The target is the antibiotic biosynthesis monooxygenase from Maritimibacter.

Target sequence: MYKFIITIDCVPGGREKILARAPVAQAATRAEAGCLQYDFFACTDKPERLVFVETWQDRAAHDFHMEQGHTKDFIAFHEQFHDRLVFETVQPATDQ

Starting nanobody, numbered sequentially along the chain: QVQLQESGGGLVQPGGSLRLSCAASGSVSSIISMGWYRQPPGKQREWVATILRGGSALYADSVKGRFAISRDNAKNTVYLQMNDLKPEDTAVYYCNAWGVPDSSWGQGTQVTVSS

Modelled complex:
């Protein structure tokens, strides 16, 4: 399982533009066989903060996703609205 | 961590060319994509180009046909070939990587296009 959380601080007005396209992006992405989760969240008190939560069957499923036409179109659209991005890989908790 | 270092900026006349480099070091295996952004004087930072791990290149409309992004995997370096440069391309150019903890910006490299 390959899971990560992406926090994006957008340029002014950018979050709204990304969220307007989010339902189409979610529908297309969730239709991919290897997609387990593809969710967008808006921070309630930071108006340009957006969070992506993605879960993939494995790294290869995410690699396939990154080469799809709908993915490339969405990336080309939303890249222009990023000011700052934090990427966090999520691992299952283990008793260490 | 991933560290990014830009180079290749400078002063050039309209119609000229420059090649920017962005060398990545550290925990580079987690990088999903690398890209270029620019900040023109007095304006917000804007996206220029992205190269995906699979080699696909994406461009902002304002640079399509003039700029080309490429990658040398052996050197963990991404290049931006800028041709037919125009005064509106004047900016500080920043490299960025996606898929690493705390998305890192480089320090930027100044590109100035003037006669």
């Amino acid at each position: 399982m390959y899971k990560f959380i992406i926090t994006i601080d957008c340029v002014p007005g950018g979050r709204e533009k990304i969220l307007a396209r989010a339902p189409v992006a979610q529908a297309a992405t969730r239709a991919e066989a290897g997609c387990l989760q593809y969710d967008f969240f808006a921070c309630t008190d930071k108006p340009e903060r957006l969070v992506f939560v993605e879960t993939w069957q494995d790294r290869a499923a995410h690699d396939f996703h990154m080469e799809q036409g709908h993915t490339k179109d969405f990336i080309a659209f939303h890249e222009q609205f990023h000011d700052r991005l934090v990427f966090e890989t999520v691992q299952p908790a283990t008793d260490q | 961590q991933v560290q990014l270092q830009e180079s290749g900026g400078g002063l050039v006349q309209p119609g000229g060319s420059l090649r920017l480099s962005c060398a990545a070091s550290g925990s580079v295996s987690s990088i999903i994509s690398m890209g270029w952004y620019r900040q023109p004087p007095g304006k917000q930072r804007e996206w220029v180009a992205t190269i995906l791990r699979g080699g696909s290149a994406l461009y902002a409309d304002s640079v399509k046909g003039r700029f080309a992004i490429s990658r040398d995997n052996a050197k963990n370096t991404v290049y931006l070939q800028m041709n037919d440069l125009k005064p509106e391309d004047t900016a500080v150019y920043y490299c960025n990587a996606w898929g690493v903890p705390d998305s890192s910006w480089g320090q930027g490299t100044q590109v100035t296009v003037s006669s």

Every structure described here, and every gain, loss or tie in binding, is a computational estimate rather than a measurement.

## Round 1: R53D and S103Y

The model suggests that R53D with S103Y leaves affinity far lower than in the starting design, which remains the template (the best design so far). The variant cannot be placed reliably on the target. In CDR2, R53 forms a salt bridge with target D63, albeit near target R59, and aspartate would turn that attraction into repulsion. In CDR3, S103 hydrogen bonds to the backbone of target L85, where tyrosine may be too bulky. Either substitution could be responsible.

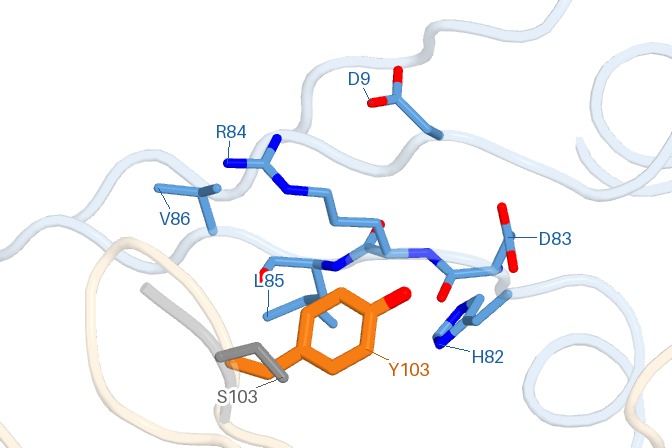
S103Y overlaid on the template's pose near target D83, R84, L85 and V86, with the old side chain gray, the new one orange and target residues blue. These views use one predicted model apiece and draw its polar contacts as dashes; some don't hold up in repeat predictions, and the text doesn't count them.

## Round 2: L52R and R53G

Following L52R and R53G, the target is predicted to be bound far worse than by the template, with no convincing pose. L52 in CDR2 rests against target M66 and K72, so arginine would bring a positive charge up to a lysine. Glycine at 53 also gives up the salt bridge to target D63.

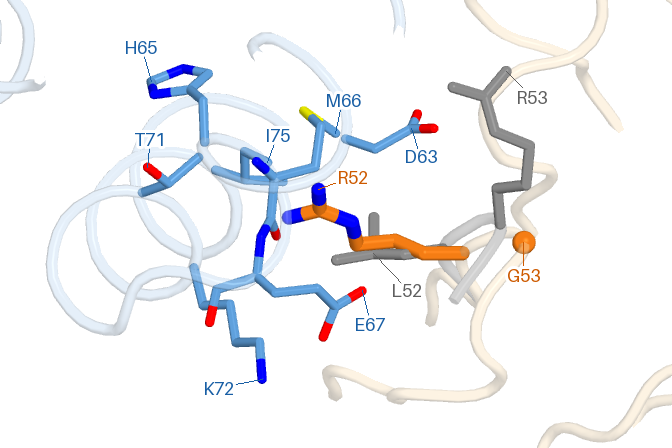
L52R and R53G overlaid on the template's pose near target D63, M66, E67 and K72.

## Round 3: I31V

In the I31V mutant, predicted binding is about preserved, and the template stays. I31 in CDR1 only grazes target R59, and valine makes no lasting contact, so there seems little to lose. The backbone-to-backbone hydrogen bond between binder S103 and target L85 also disappears, at no evident cost.

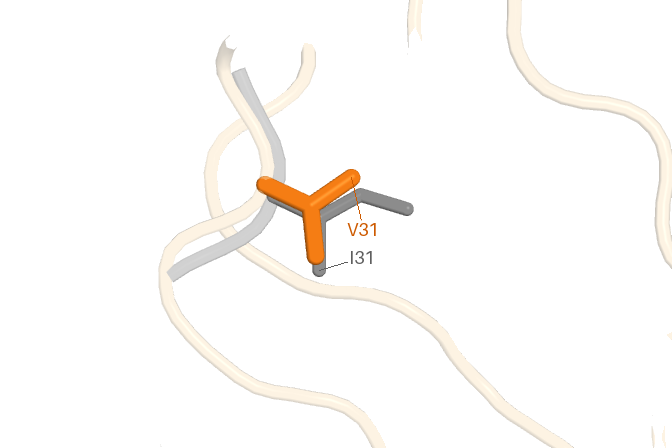
I31V, with no target residue close enough to draw.

## Round 4: S30R and G99A

From what the model says, S30R with G99A likely diminishes binding, so neither is kept. S30 in CDR1 brushes target R59, while the arginine finds no steady partner. In CDR3, alanine at 99 touches target F87 as lightly as glycine does. Binder V100 gains packing on F87, but S103 loses its backbone-to-backbone bond with target L85. Round 3 tolerates that same loss, so the contacts don't clearly explain the drop.

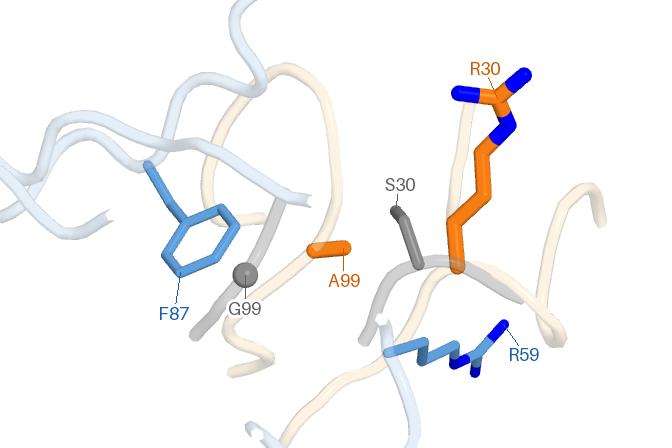
S30R and G99A with target R59 and F87.

## Round 5: S29D

The S29D variant is predicted to bind about as well as the template, which is retained. Serine and aspartate both hydrogen bond to target R59 through this CDR1 residue's backbone. That probably explains the tie, since the bond needs no particular side chain and the new charge forms no salt bridge.

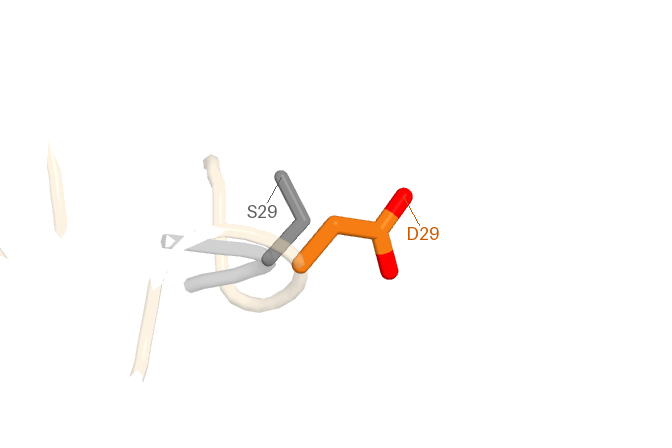
S29D, with no target residue near enough to be shown.

## Round 6: I32A

The model suggests that I32A leaves affinity lower than before, and the variant has no dependable pose. I32 in CDR1 packs against target H62, M66 and F87. Alanine is probably too short to cover this largely hydrophobic patch, and the template keeps its isoleucine.

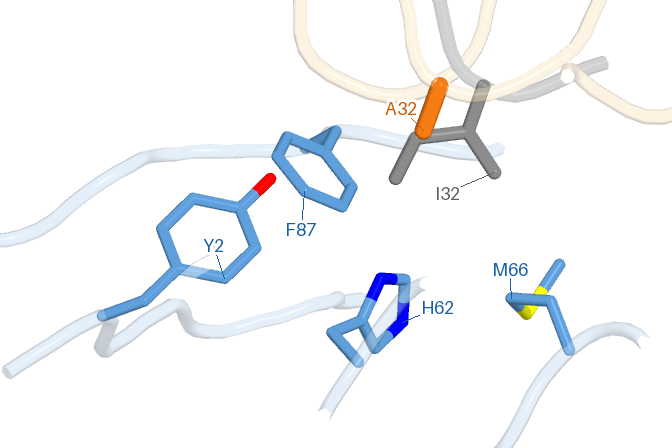
I32A with target Y2, H62, M66 and F87.

## Round 7: G99Y

Following G99Y, the target is expected to be bound far worse than by the template. G99 makes only glancing contact with target F87, which might look like room for an aromatic partner, yet the tyrosine variant cannot be positioned with confidence. CDR3 may need glycine's small size or backbone flexibility here, which would also fit round 4.

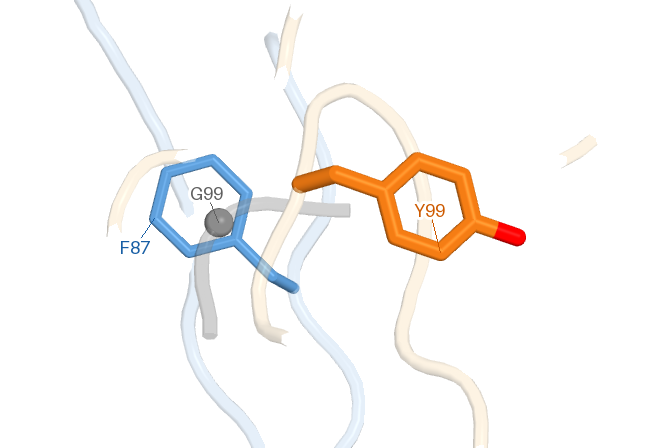
G99Y beside target F87.

## Round 8: P101R

In the P101R mutant, predicted binding is enhanced, and this becomes the template. P101 in CDR3 hardly meets target F87, whereas R101 forms a backbone-to-backbone hydrogen bond with it and packs on target E88. Binder G99 also pairs with the F87 backbone, and W98 gains a hydrogen bond to target E79 and packing on R84.

Proline has no backbone NH and restricts the chain, so removing it plausibly lets CDR3 lie along the target strand. That appears to outweigh three losses: binder I32's packing on target H62, T50's hydrogen bond to E79, and R53's salt bridge with D63.

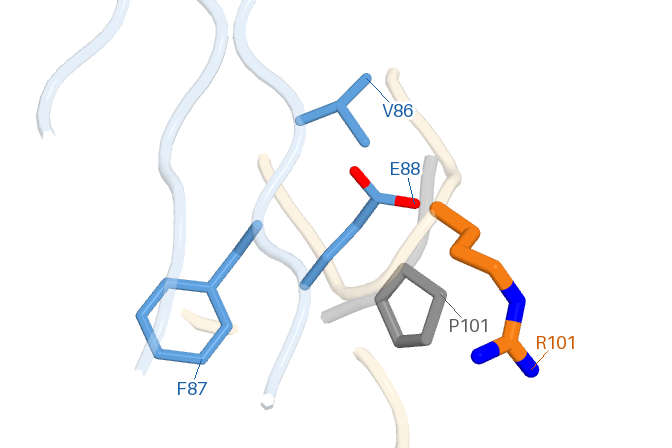
P101R with target V86, F87 and E88.

## Round 9: T50I and L58I

From what the model says, T50I with L58I likely diminishes binding sharply, and the pair is dropped. No trustworthy pose emerges. In CDR2, T50 lies against target E79, and L58 against target K72 and I75. Isoleucine at 50 would leave a carboxylate facing a purely nonpolar side chain, while at 58 its branch near the backbone may fit the helix less well.

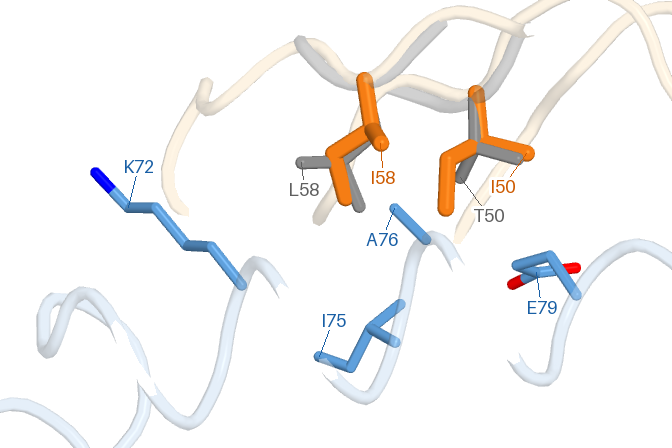
T50I and L58I overlaid on the template's pose near target K72, I75, A76 and E79.

## Round 10: A57L

The A57L variant is predicted to be a better binder than the template and replaces it. Neither alanine nor leucine at this CDR2 position keeps contact with the target, so the effect is presumably indirect. Binder T50 regains its hydrogen bond to target E79, and S103 bonds to the backbone of target L85. Framework Y37 switches its hydrogen bond from target E79 to H82, and W98 loses its packing on target R84. Why leucine causes these shifts is unclear.

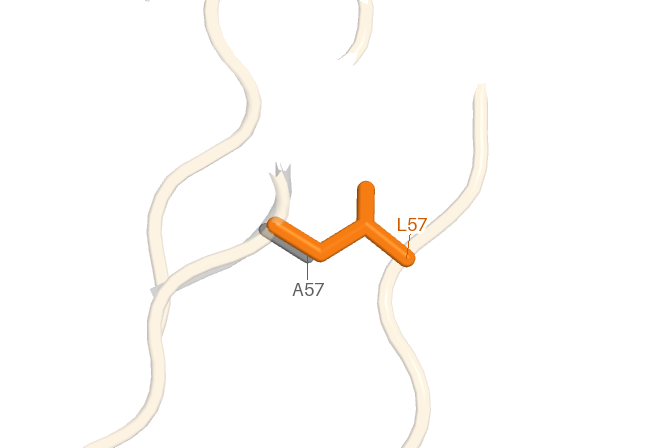
A57L, with no target residue within drawing range.

## Round 11: L52Y and V100F

The model suggests that L52Y with V100F leaves affinity far lower than before, so the template stands. L52 now only skims target M66 and I75, and V100 in CDR3 skims target F87. The variant has no reliable pose. One or both rings may be too large, since light contact need not mean spare room.

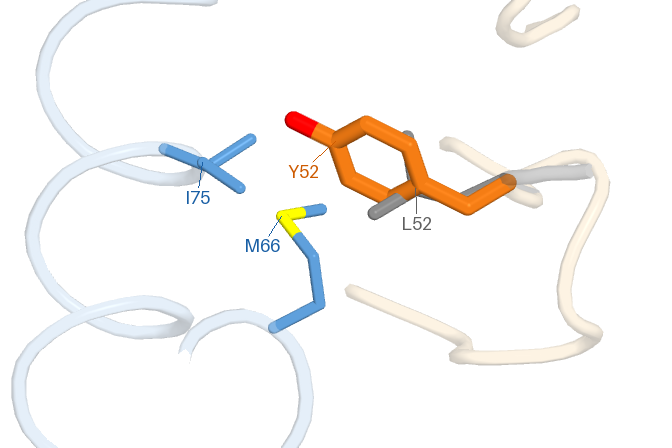
L52Y overlaid on the template's pose near target M66 and I75.

## Round 12: T50D and L58F

Following T50D and L58F, the target is predicted to be bound far worse than by the template, and the complex is poorly defined. T50 hydrogen bonds to target E79, so aspartate would set two negative charges together. Phenylalanine could also crowd target K72 and I75, where L58 packs. The two effects cannot be separated.

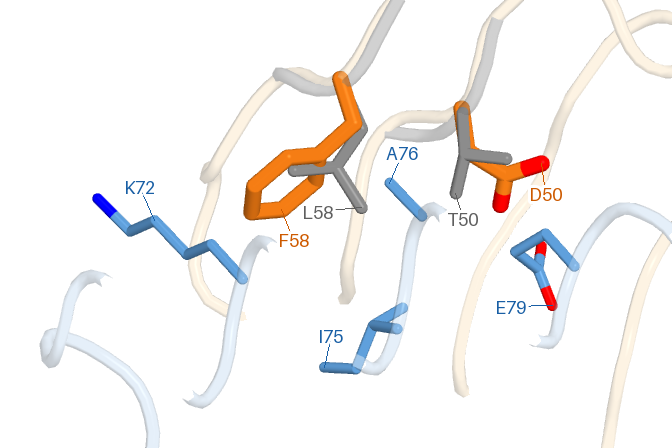
T50D and L58F overlaid on the template's pose near target K72, I75, A76 and E79.

## Round 13: T50R and D102V

In the T50R and D102V double mutant, predicted binding is enhanced, and both substitutions enter the template. R50 replaces threonine's hydrogen bond to target E79 with packing and a salt bridge. In CDR3, V102 touches target L85 and V86 as lightly as aspartate does, though a nonpolar side chain may suit them better.

Binder Y37 moves its hydrogen bond from target H82 back to E79, V100 gains packing on target T89, and framework W47 loses its packing on target Q80. The salt bridge is a tempting explanation, but neither substitution is tested alone.

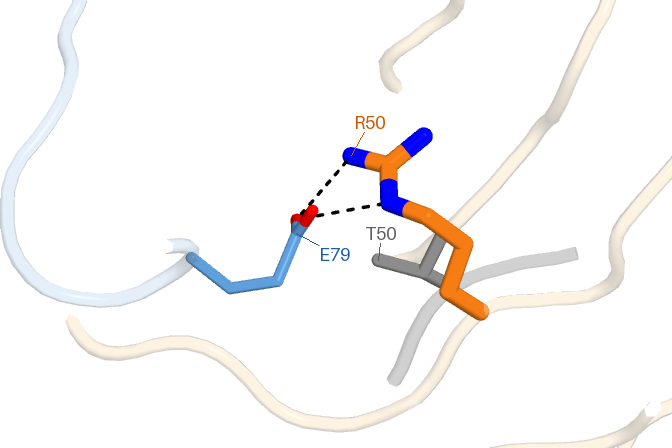
T50R with target E79.

## Round 14: S56Q and G99L

From what the model says, S56Q with G99L likely diminishes binding greatly, and neither is carried forward. The variant lacks a credible pose. S56 in CDR2 hydrogen bonds to target E67 and packs on K72, a spacing that glutamine may overshoot. G99 pairs with the backbone of target F87, and leucine could disrupt this, in keeping with the other larger residues tried there.

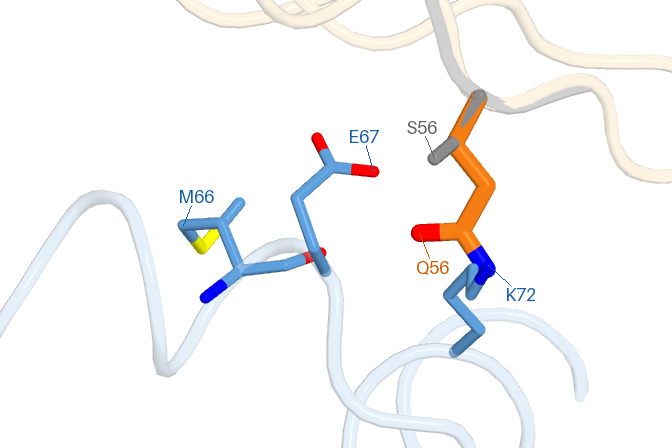
S56Q overlaid on the template's pose near target M66, E67 and K72.

## Round 15: G54N and R101L

The variant with G54N and R101L is predicted to be a worse binder than the template and is set aside. G54 in CDR2 grazes target E67, and asparagine adds only a faint touch on M66. L101 keeps the backbone bond to target F87 and packs on E88, so that bond does not require arginine.

Binder Y37 gains a hydrogen bond to target H82, but W98 loses its bond to target E79 and V100 comes off T89. Those losses may explain the decline, though either substitution could cause them.

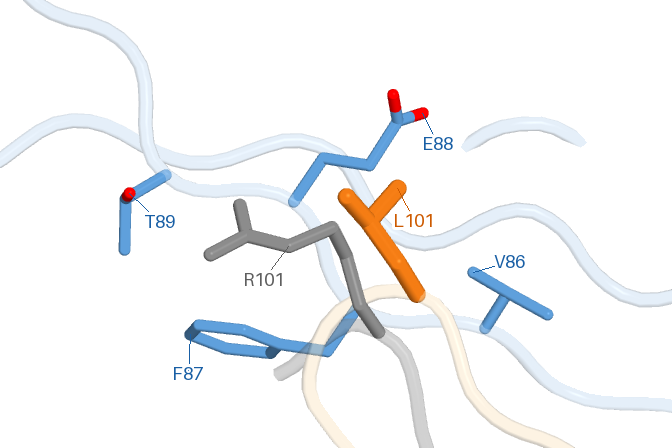
R101L with target V86, F87, E88 and T89.

## Round 16: I32F and R50T

The model suggests that I32F with R50T leaves affinity higher than before, making this the new template. I32 packs only on target F87 at this stage, while F32 reaches both F4 and F87. Together with round 6, this suggests that the patch rewards a large hydrophobic side chain.

Restoring T50 trades the salt bridge with target E79 for a hydrogen bond, so that bridge appears dispensable. Binder S33 also bonds to E79, Y37 gains a bond to target H82, and W47 packs on target Q80 again. The credit belongs to the pair.

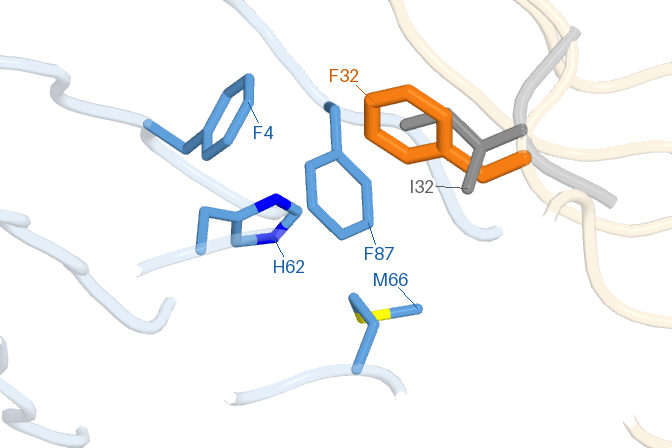
I32F with target F4, H62, M66 and F87.

## Round 17: L52R and L58H

Following L52R and L58H, the target is expected to be bound far worse than by the template, which stays in place. No stable placement is found. L52 packs on target I75, and L58 on target I75 and A76. Arginine and histidine would put polar groups against this nonpolar part of the helix.

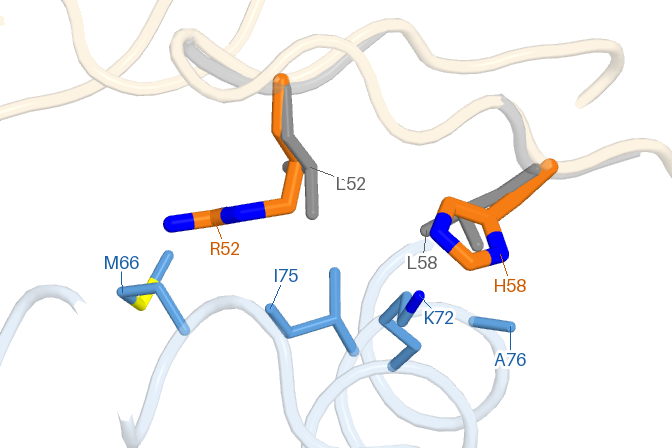
L52R and L58H overlaid on the template's pose near target M66, K72, I75 and A76.

## What the target wants

The best design overall comes from round 16 and carries I32F, A57L, P101R and D102V. It is predicted to bind far better than the starting nanobody, with a confidently modelled interface.

Final sequence: QVQLQESGGGLVQPGGSLRLSCAASGSVSSIFSMGWYRQPPGKQREWVATILRGGSLLYADSVKGRFAISRDNAKNTVYLQMNDLKPEDTAVYYCNAWGVRVSSWGQGTQVTVSS

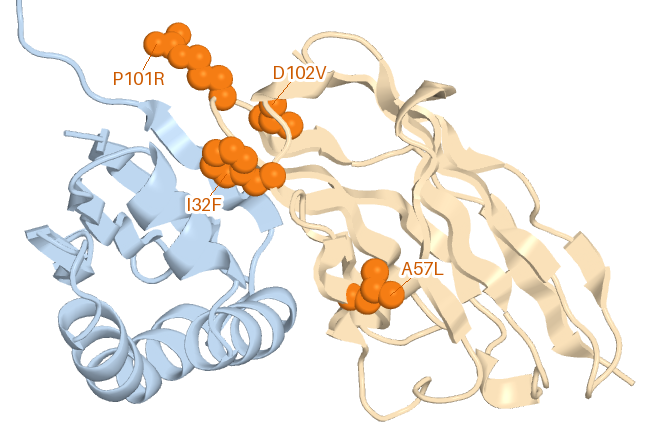
The whole final complex, with the target pale blue, the binder pale orange and side chains that differ from the start as orange spheres.

Along the target strand, the predictions favor a CDR3 that can hydrogen bond to the backbone. Binder G99 and R101 pair with target F87, S103 bonds to L85, and framework W105 bonds to D83, which also forms a salt bridge with framework R45. Keep glycine at 99 and avoid proline at 101. Hydrophobic side chains complete this region, with binder F32 on target F4 and F87, W98 on L85 and F87, and V100 on T89. Position 32 seems to need bulk.

Around target E79, the predictions favor hydrogen bond donors, supplied by binder S33, Y37, T50 and W98. Threonine and arginine both appear at 50 in improved designs, whereas isoleucine and aspartate appear only in much poorer ones.

On the adjoining helix surface, they favor leucines at binder 52 and 58 against target I75 and A76, a small S56 against K72, and W47 across A76, E79 and Q80. Every variant that replaces either leucine or enlarges S56 is predicted to bind far worse, although each carries a second substitution. Leucine at 57 is favored despite making no steady contact, while the substitutions tried at 29 and 31 make little predicted difference.